Designing a minibinder against a DUF2190 domain

How does a helical binder hold on to a surface that offers so little to grip? The site on this DUF2190 domain-containing protein from Mycobacteriales consists of strands and loops rich in alanine and glycine, with some valine, threonine, lysine and aspartate. Small side chains provide limited hydrophobic contact, while any polar group that is buried must make up for the water it loses.

Target sequence: MTIGFKNPARDRYNDGSDITAQATAAVVGKTFATIAGDLTAEGLPTVKTAATGGNTVGVVKYDADAGEKVGVARGSSRVITVTAGGAITAGDEVAVGAGGKAVKAAEGAVVVGYSFNTVAAGADALVSLNR

Starting binder: HSMKDYLKEAKEIYEKVLKDDSIDVNDALYELKMVIKKTGKKDFARRNSLLIKSIVDGNASKDDKLALMKEIIEEMEVLAAQ

Backbone model:
Amino acid sequence: MTIGFKNPARDRYNDGSDITAQATAAVVGKTFATIAGDLTAEGLPTVKTAATGGNTVGVVKYDADAGEKVGVARGSSRVITVTAGGAITAGDEVAVGAGGKAVKAAEGAVVVGYSFNTVAAGADALVSLNR
Amino acid sequence: HSMKDYLKEAKEIYEKVLKDDSIDVNDALYELKMVIKKTGKKDFARRNSLLIKSIVDGNASKDDKLALMKEIIEEMEVLAAQ
């Protein structure tokens, strides 16, 4: 209820919910996505695979081709599987690796979460998201 | 052929593209995709083939493409050690 407030901010999505986005290029489940451009005509965010070391909008929940809708998991209460791009130790801070995989964050990296588990490259890291 | 043989092929593709700027990194990614499919490791091959498609379709930088090749090779090293 925002009637009577000046310049109110409004929620676009429910808290804790996945968002539905449209992929602008093929995306792979259990990888980080980033915003690709403006909203679609239907009002959906657009996403593509996040760049190494870059920011992320969240984790792609399943595979999708370009033009398809895809669920993106986000929120600081989320722990979700992300494919590891290299060895990660439980408690490591996580950054975006190549192909949107999770990697151990180097000093000074853009940290997007931390890992609950220890995994080798190619295994699923349980990443507690910070966004 | 063994997983170690495929790992050697993958490393050769990667090293060639690192040493020779005239090689199109997309062509190298395509060659790597063919190598990983030959491994017969279905989950590994499916995921990484889709990642290669994603990074090429998304017009990722050359550096990101090289980093993906390196990460695929690292996963192959883990598989070869099993």

The 82-residue binder faces the site with helices 3 and 4. All structures and binding outcomes here are computed, and none has been checked by experiment. Every edit is in the binder, and each variant is made from and compared with the reference, meaning the best design so far. The reference changes only where stated.

1. Briefly: R47Q+E71W and predicted binding? Result: Greatly impaired. In the reference, binder Arg47 grazes target Val28, Thr83 and Gly122, while binder Glu71 lies against target Gly85 and Ala98 and hydrogen-bonds to the Ala98 backbone. The variant has no reliable docked position. Tryptophan may be too bulky here, but either edit could be responsible.

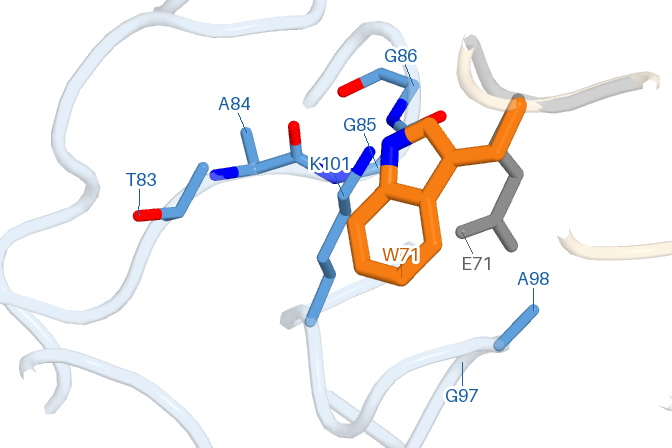
E71W near target Gly85, Ala98 and Lys101, overlaid on the reference pose, with the old side chain gray, the new one orange and target residues blue. These views use one predicted model apiece and draw its polar contacts as dashes; some don't hold up in repeat predictions, and the text doesn't count them.

2. Judge the R47F+E74I variant: does predicted binding drop? Result: Yes, steeply. Binder Arg47 only brushes the target and Glu74 rests on target Ala121, yet with both made hydrophobic the binder cannot be placed with confidence. These modest contacts do not explain so large a loss.

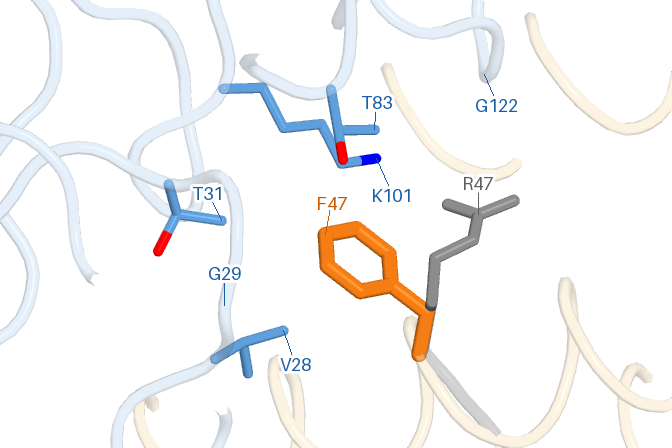
R47F near target Val28, Thr83 and Gly122, overlaid on the reference pose.

3. Would L50D+L51F+E75R be a step backward in the predictions? Result: Yes, a long one. Binder Leu50 contacts target Asp63, Leu51 covers target Val28, Gly99 and Lys101, and Glu75 meets target Ala121 and Gly122. No dependable complex emerges. Putting an aspartate beside the target's own is a plausible liability, though added bulk and a reversed charge arrive with it.

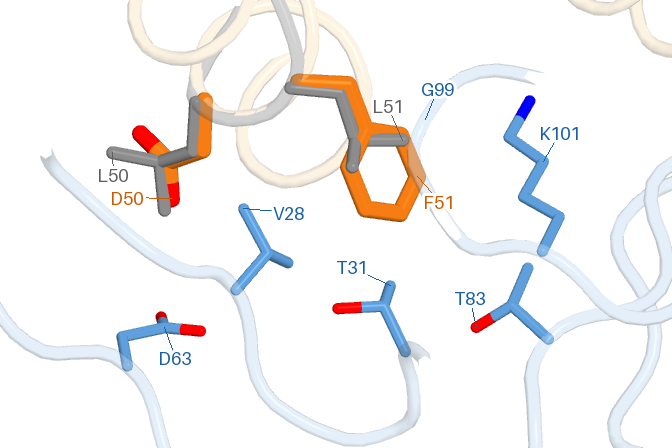
L51F and L50D near target Val28, Asp63 and Lys101, overlaid on the reference pose.

4. Give a verdict on L51Q: is predicted binding tighter, looser or the same? Result: Much looser. Binder Leu51, in helix 3, lies across target Val28, Gly99 and Lys101, and with glutamine there the docking becomes uncertain. This version of the interface may depend on leucine's nonpolar surface.

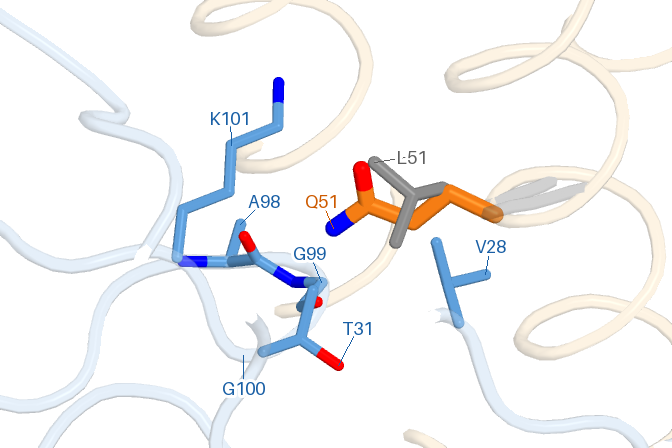
L51Q near target Val28, Gly99 and Lys101, overlaid on the reference pose.

5. What does D64S+E71R+E74I do to the modelled strength of the complex? Result: Weakens it severely. Helix 4 gives up the acids that hydrogen-bond to target Thr52 and the Ala98 backbone and rest on Ala121, and no trustworthy pose remains. Binder Arg71 might repel target Lys101, but its effect is not isolated.

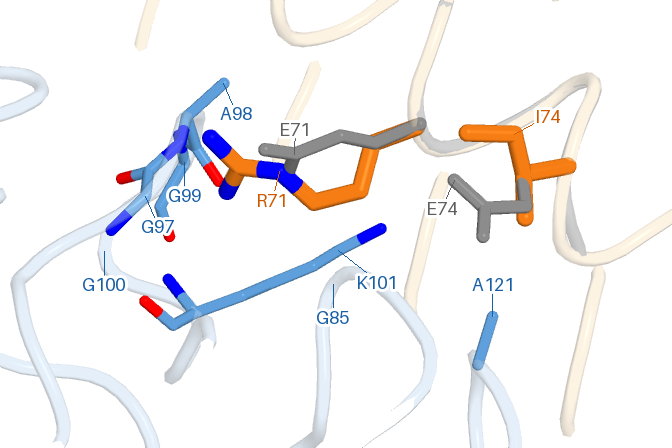
E71R and E74I near target Ala98, Lys101 and Ala121, overlaid on the reference pose.

6. Briefly: K53H+G58I+E74N and predicted binding? Result: Badly impaired. Binder Lys53 lies on target Ala26 and forms a salt bridge with target Asp65, which the shorter, mostly neutral histidine is unlikely to keep. Binder Gly58 skims target Ala25 and Lys48, and Glu74 touches target Ala121. The variant's placement is unresolved, and the blame cannot be divided.

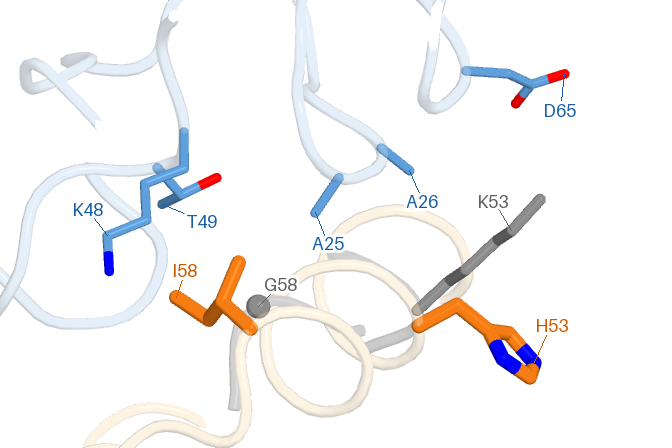
K53H and G58I near target Ala25, Ala26, Lys48 and Asp65, overlaid on the reference pose.

7. Judge the D64E variant: does predicted binding drop? Result: Yes, sharply. Binder Asp64, in helix 4, hydrogen-bonds to target Thr52. Glutamate keeps the charge and adds a methylene, yet no convincing pose is found. The longer side chain may sit poorly in this particular background.

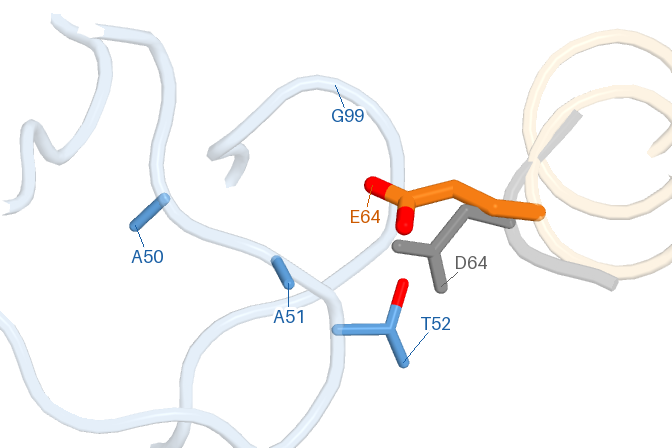
D64E near target Ala51 and Thr52.

8. Would D57E be a step backward in the predictions? Result: No, a step forward. Binder Asp57, in helix 3, hardly reaches target Ala25 and Ala26. Glu57 settles against Ala25 and hydrogen-bonds to the Ala26 backbone, so the extra length probably closes a gap. Binder Asp64 also gains a bond to the target's Thr52 backbone. D57E joins the reference.

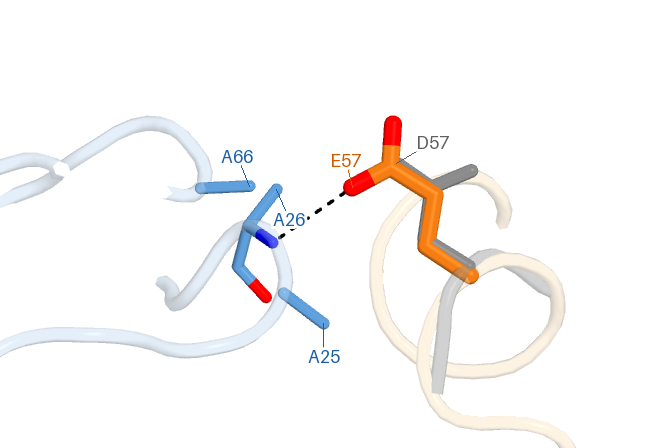
D57E near target Ala25, Ala26 and Ala66.

9. Give a verdict on S54M: is predicted binding tighter, looser or the same? Result: Far looser. Binder Ser54 hydrogen-bonds to target Thr49 and the Ala26 backbone. Methionine is larger and lacks the hydroxyl, which may be why the variant finds no clear seat on the target.

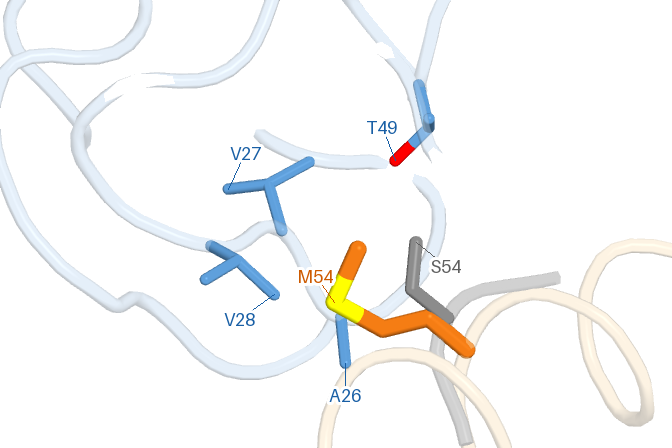
S54M near target Ala26, Val28 and Thr49, overlaid on the reference pose.

10. What does S54F do to the modelled strength of the complex? Result: Weakens it greatly. Phenylalanine cannot reproduce serine's bonds to target Ala26 and Thr49 either, and the docking is again unreliable. Both substitutions suggest a tight, polar spot, although they do not separate crowding from lost hydrogen bonding.

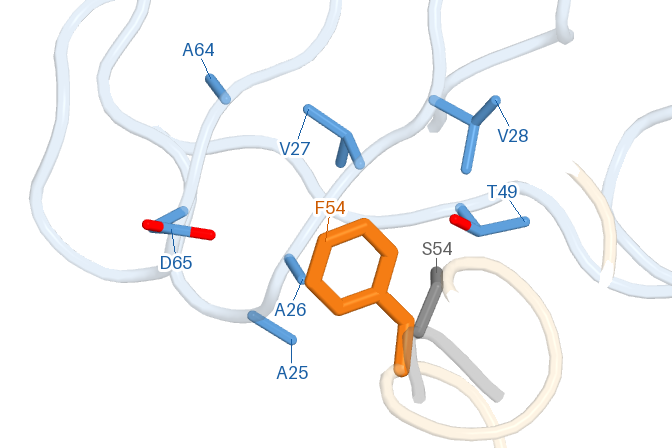
S54F near target Ala26, Val27 and Thr49, overlaid on the reference pose.

11. Briefly: E71Q and predicted binding? Result: Improved. Binder Gln71 stays against target Gly85 and Ala98 but gives up glutamate's bond to the Ala98 backbone and its packing and salt bridge with target Lys101. That lysine now hydrogen-bonds to binder Asn48 and pairs with binder Glu75, while binder Asp64 loses its bond to the target's Thr52 backbone. Neutralizing position 71 may free the lysine for better partners. E71Q is carried forward.

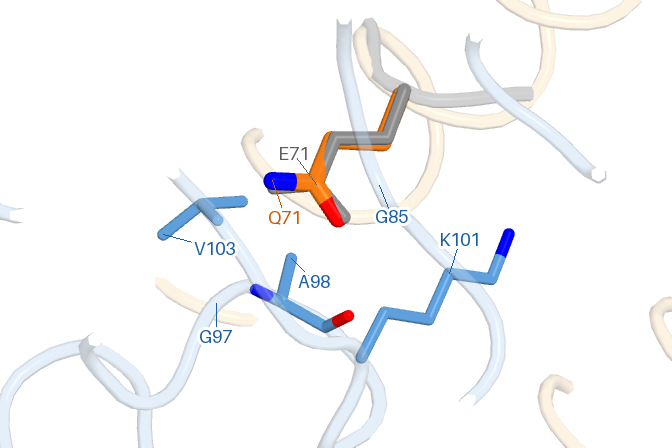
E71Q near target Gly85, Ala98 and Lys101.

12. Judge the R46K+V78I variant: does predicted binding drop? Result: Yes, it drops. Binder Arg46 forms a salt bridge with target Asp63, whereas Lys46 makes no lasting contact. Binder position 78 shifts from target Ala120 to Ala121, and binder Arg47 comes near the like charge of target Lys30. The lost bridge is a likely contributor, though the edits are not tested apart.

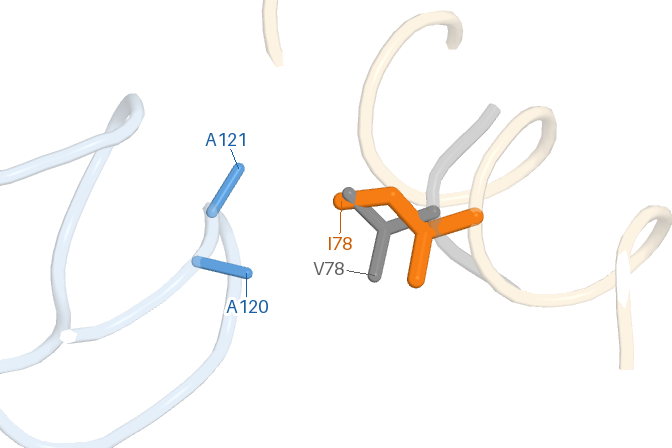
V78I near target Ala120 and Ala121.

13. Would L51Q on the current reference be a step backward in the predictions? Result: Yes, a large one. This time there is a pose: binder Gln51 keeps leucine's contacts with target Val28, Gly99 and Lys101 and bonds to the Gly99 backbone. Binder Asp64 regains the target's Thr52 backbone and Glu74 touches target Ala121, but binder Leu68 leaves target Ala98. The contacts do not readily explain the size of the loss; burying an amide may cost more than its bond repays.

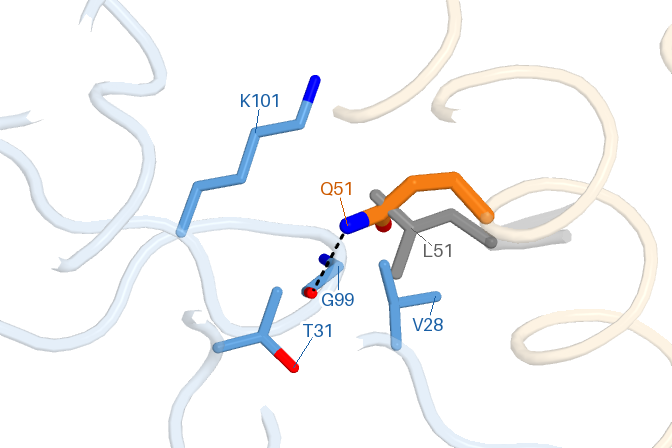
L51Q near target Val28, Thr31, Gly99 and Lys101.

14. Give a verdict on Q71W: is predicted binding tighter, looser or the same? Result: Much looser. Binder Gln71 fits against target Gly85 and Ala98, while tryptophan leaves the complex undefined. Now tested alone, the large ring seems ill suited to a spot that accepts slender glutamate and glutamine.

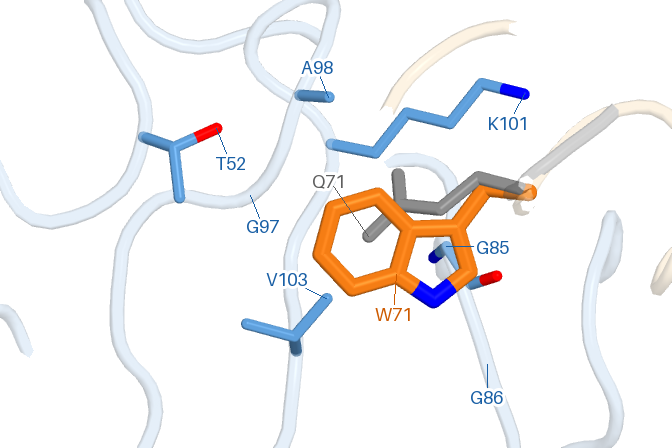
Q71W near target Gly85, Ala98 and Lys101.

15. What does L50A do to the modelled strength of the complex? Result: Weakens it drastically. Binder Leu50 spans target Val28 and Asp63, and trimming it to a methyl group leaves no credible pose. Leucine probably supplies packing that alanine is too short to provide.

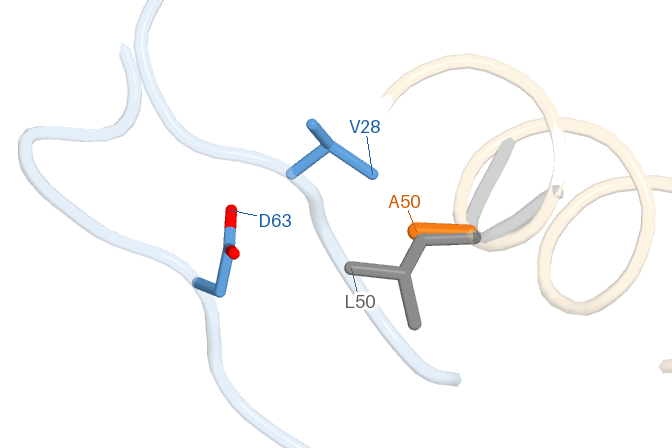
L50A near target Val28 and Asp63, overlaid on the reference pose.

16. Briefly: L51Q+G58E and predicted binding? Result: Improved. Binder Gln51 bonds to the target's Gly99 backbone and lies on Val28 and Gly99, though no longer on Lys101. Where Gly58 scarcely met the target, Glu58 hydrogen-bonds to the side chain and backbone of target Thr49. Binder Gln71 gains packing and a bond with target Lys101, while binder Asp64 and Leu68 let go of target Thr52 and Ala98. Since L51Q alone fares badly on this same reference, G58E makes the difference, perhaps by anchoring helix 3; it is not tested without Gln51. Both edits are kept.

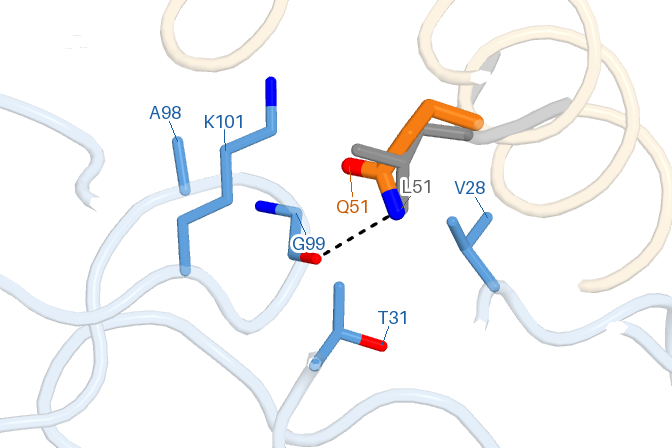
L51Q near target Val28, Ala98, Gly99 and Lys101.

17. Judge the R47Y+E75L variant: does predicted binding drop? Result: Yes, heavily. Tyrosine removes the charge of binder Arg47 from beside target Lys101, but leucine removes the salt bridge to that lysine from binder Glu75, which also lies on target Ala121 and Gly122. The variant cannot be docked reliably. Losing the bridge may outweigh any relief, or the ring may not fit.

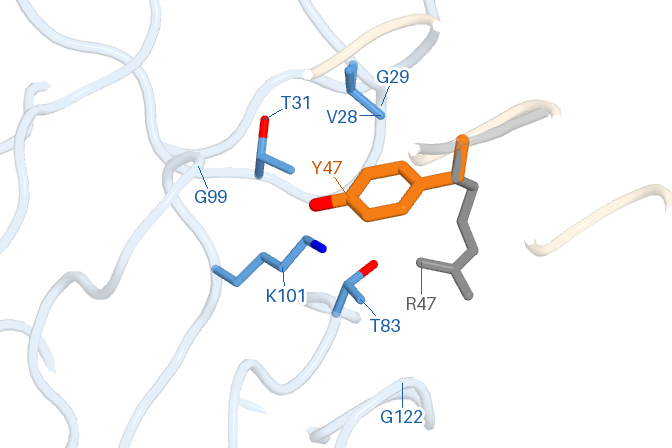
R47Y near target Val28, Thr83 and Lys101, overlaid on the reference pose.

18. Would N26D be a step backward in the predictions? Result: Yes, binding is expected to worsen. Binder position 26, in helix 2, makes no persistent target contact as either residue, so the contacts offer no explanation. The added charge might affect the binder's own fold.

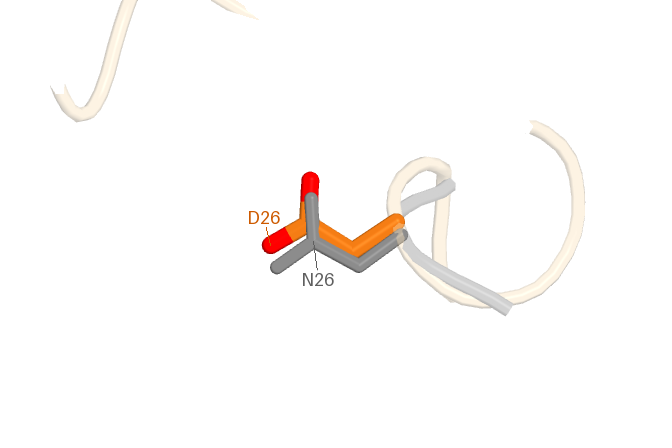
N26D, with no target residue near enough to be drawn.

19. Give a verdict on S49T+D63E+D64E: is predicted binding tighter, looser or the same? Result: Tighter. Binder positions 49 and 63 have no stable target contact before or after. Binder Asp64 has none either, but Glu64 reaches target Ala51 and hydrogen-bonds to the side chain and backbone of Thr52. Binder Gln71 adds a bond to the target's Gly85 backbone. Glutamate's reach plausibly helps, yet D64E alone fares badly in variant 7, so the changed background or the accompanying edits seem to matter. All three are kept.

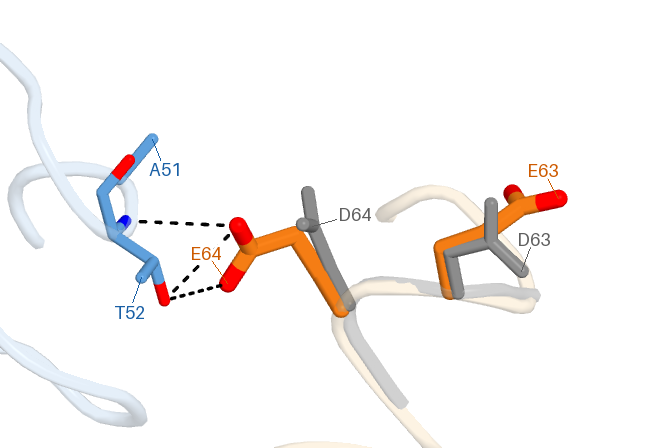
D64E and D63E, with target Ala51 and Thr52.

The best design overall is variant 19, which carries S49T+L51Q+D57E+G58E+D63E+D64E+E71Q. Its interface is modelled with confidence, and its predicted binding is far better than that of the starting design.

Final binder: HSMKDYLKEAKEIYEKVLKDDSIDVNDALYELKMVIKKTGKKDFARRNTLQIKSIVEENASKEEKLALMKQIIEEMEVLAAQ

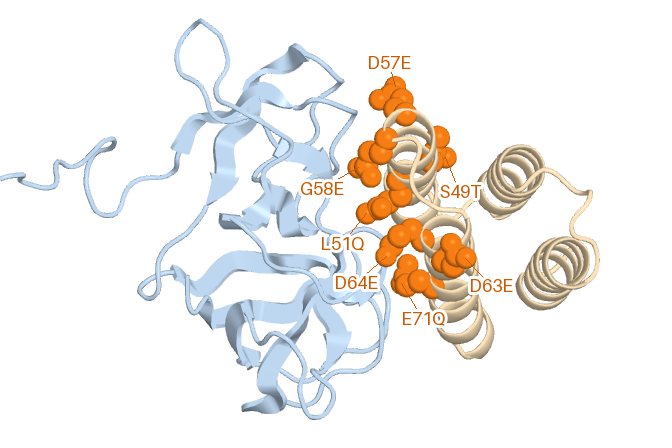
The whole final complex, with the target pale blue, the binder pale orange and side chains that differ from the start as orange spheres.

What does this target want from a binder? On helix 3, the predictions favor leucine at 50 against target Val28 and Asp63, a small hydroxyl at 54 for target Ala26 and Thr49, and a glutamate at 57 long enough to reach the Ala26 backbone. Binder Arg46 and Lys53 pair with target Asp63 and Asp65. Glutamine at 51, bonded to the target's Gly99 backbone, is favored only alongside Glu58, although the Glu58 contacts do not persist in the final model.

On helix 4, the predictions favor neutral glutamine at 71 against target Gly85 and Ala98, sharing target Lys101 with binder Glu75 and with Asn48 of helix 3. Glutamate at 64 suits target Thr52 in the final context, and binder Glu74 and Val78 cover target Ala121 and Ala120.

The predictions argue against bulky hydrophobic residues at 54 or 71 and against shrinking Leu50. Less certainly, because those edits come in combinations, they argue against giving up the salt bridges or replacing Arg47 and Glu74. Above all, they favor slender polar side chains that reach the target's backbone and threonines, each judged in the company of its neighbors.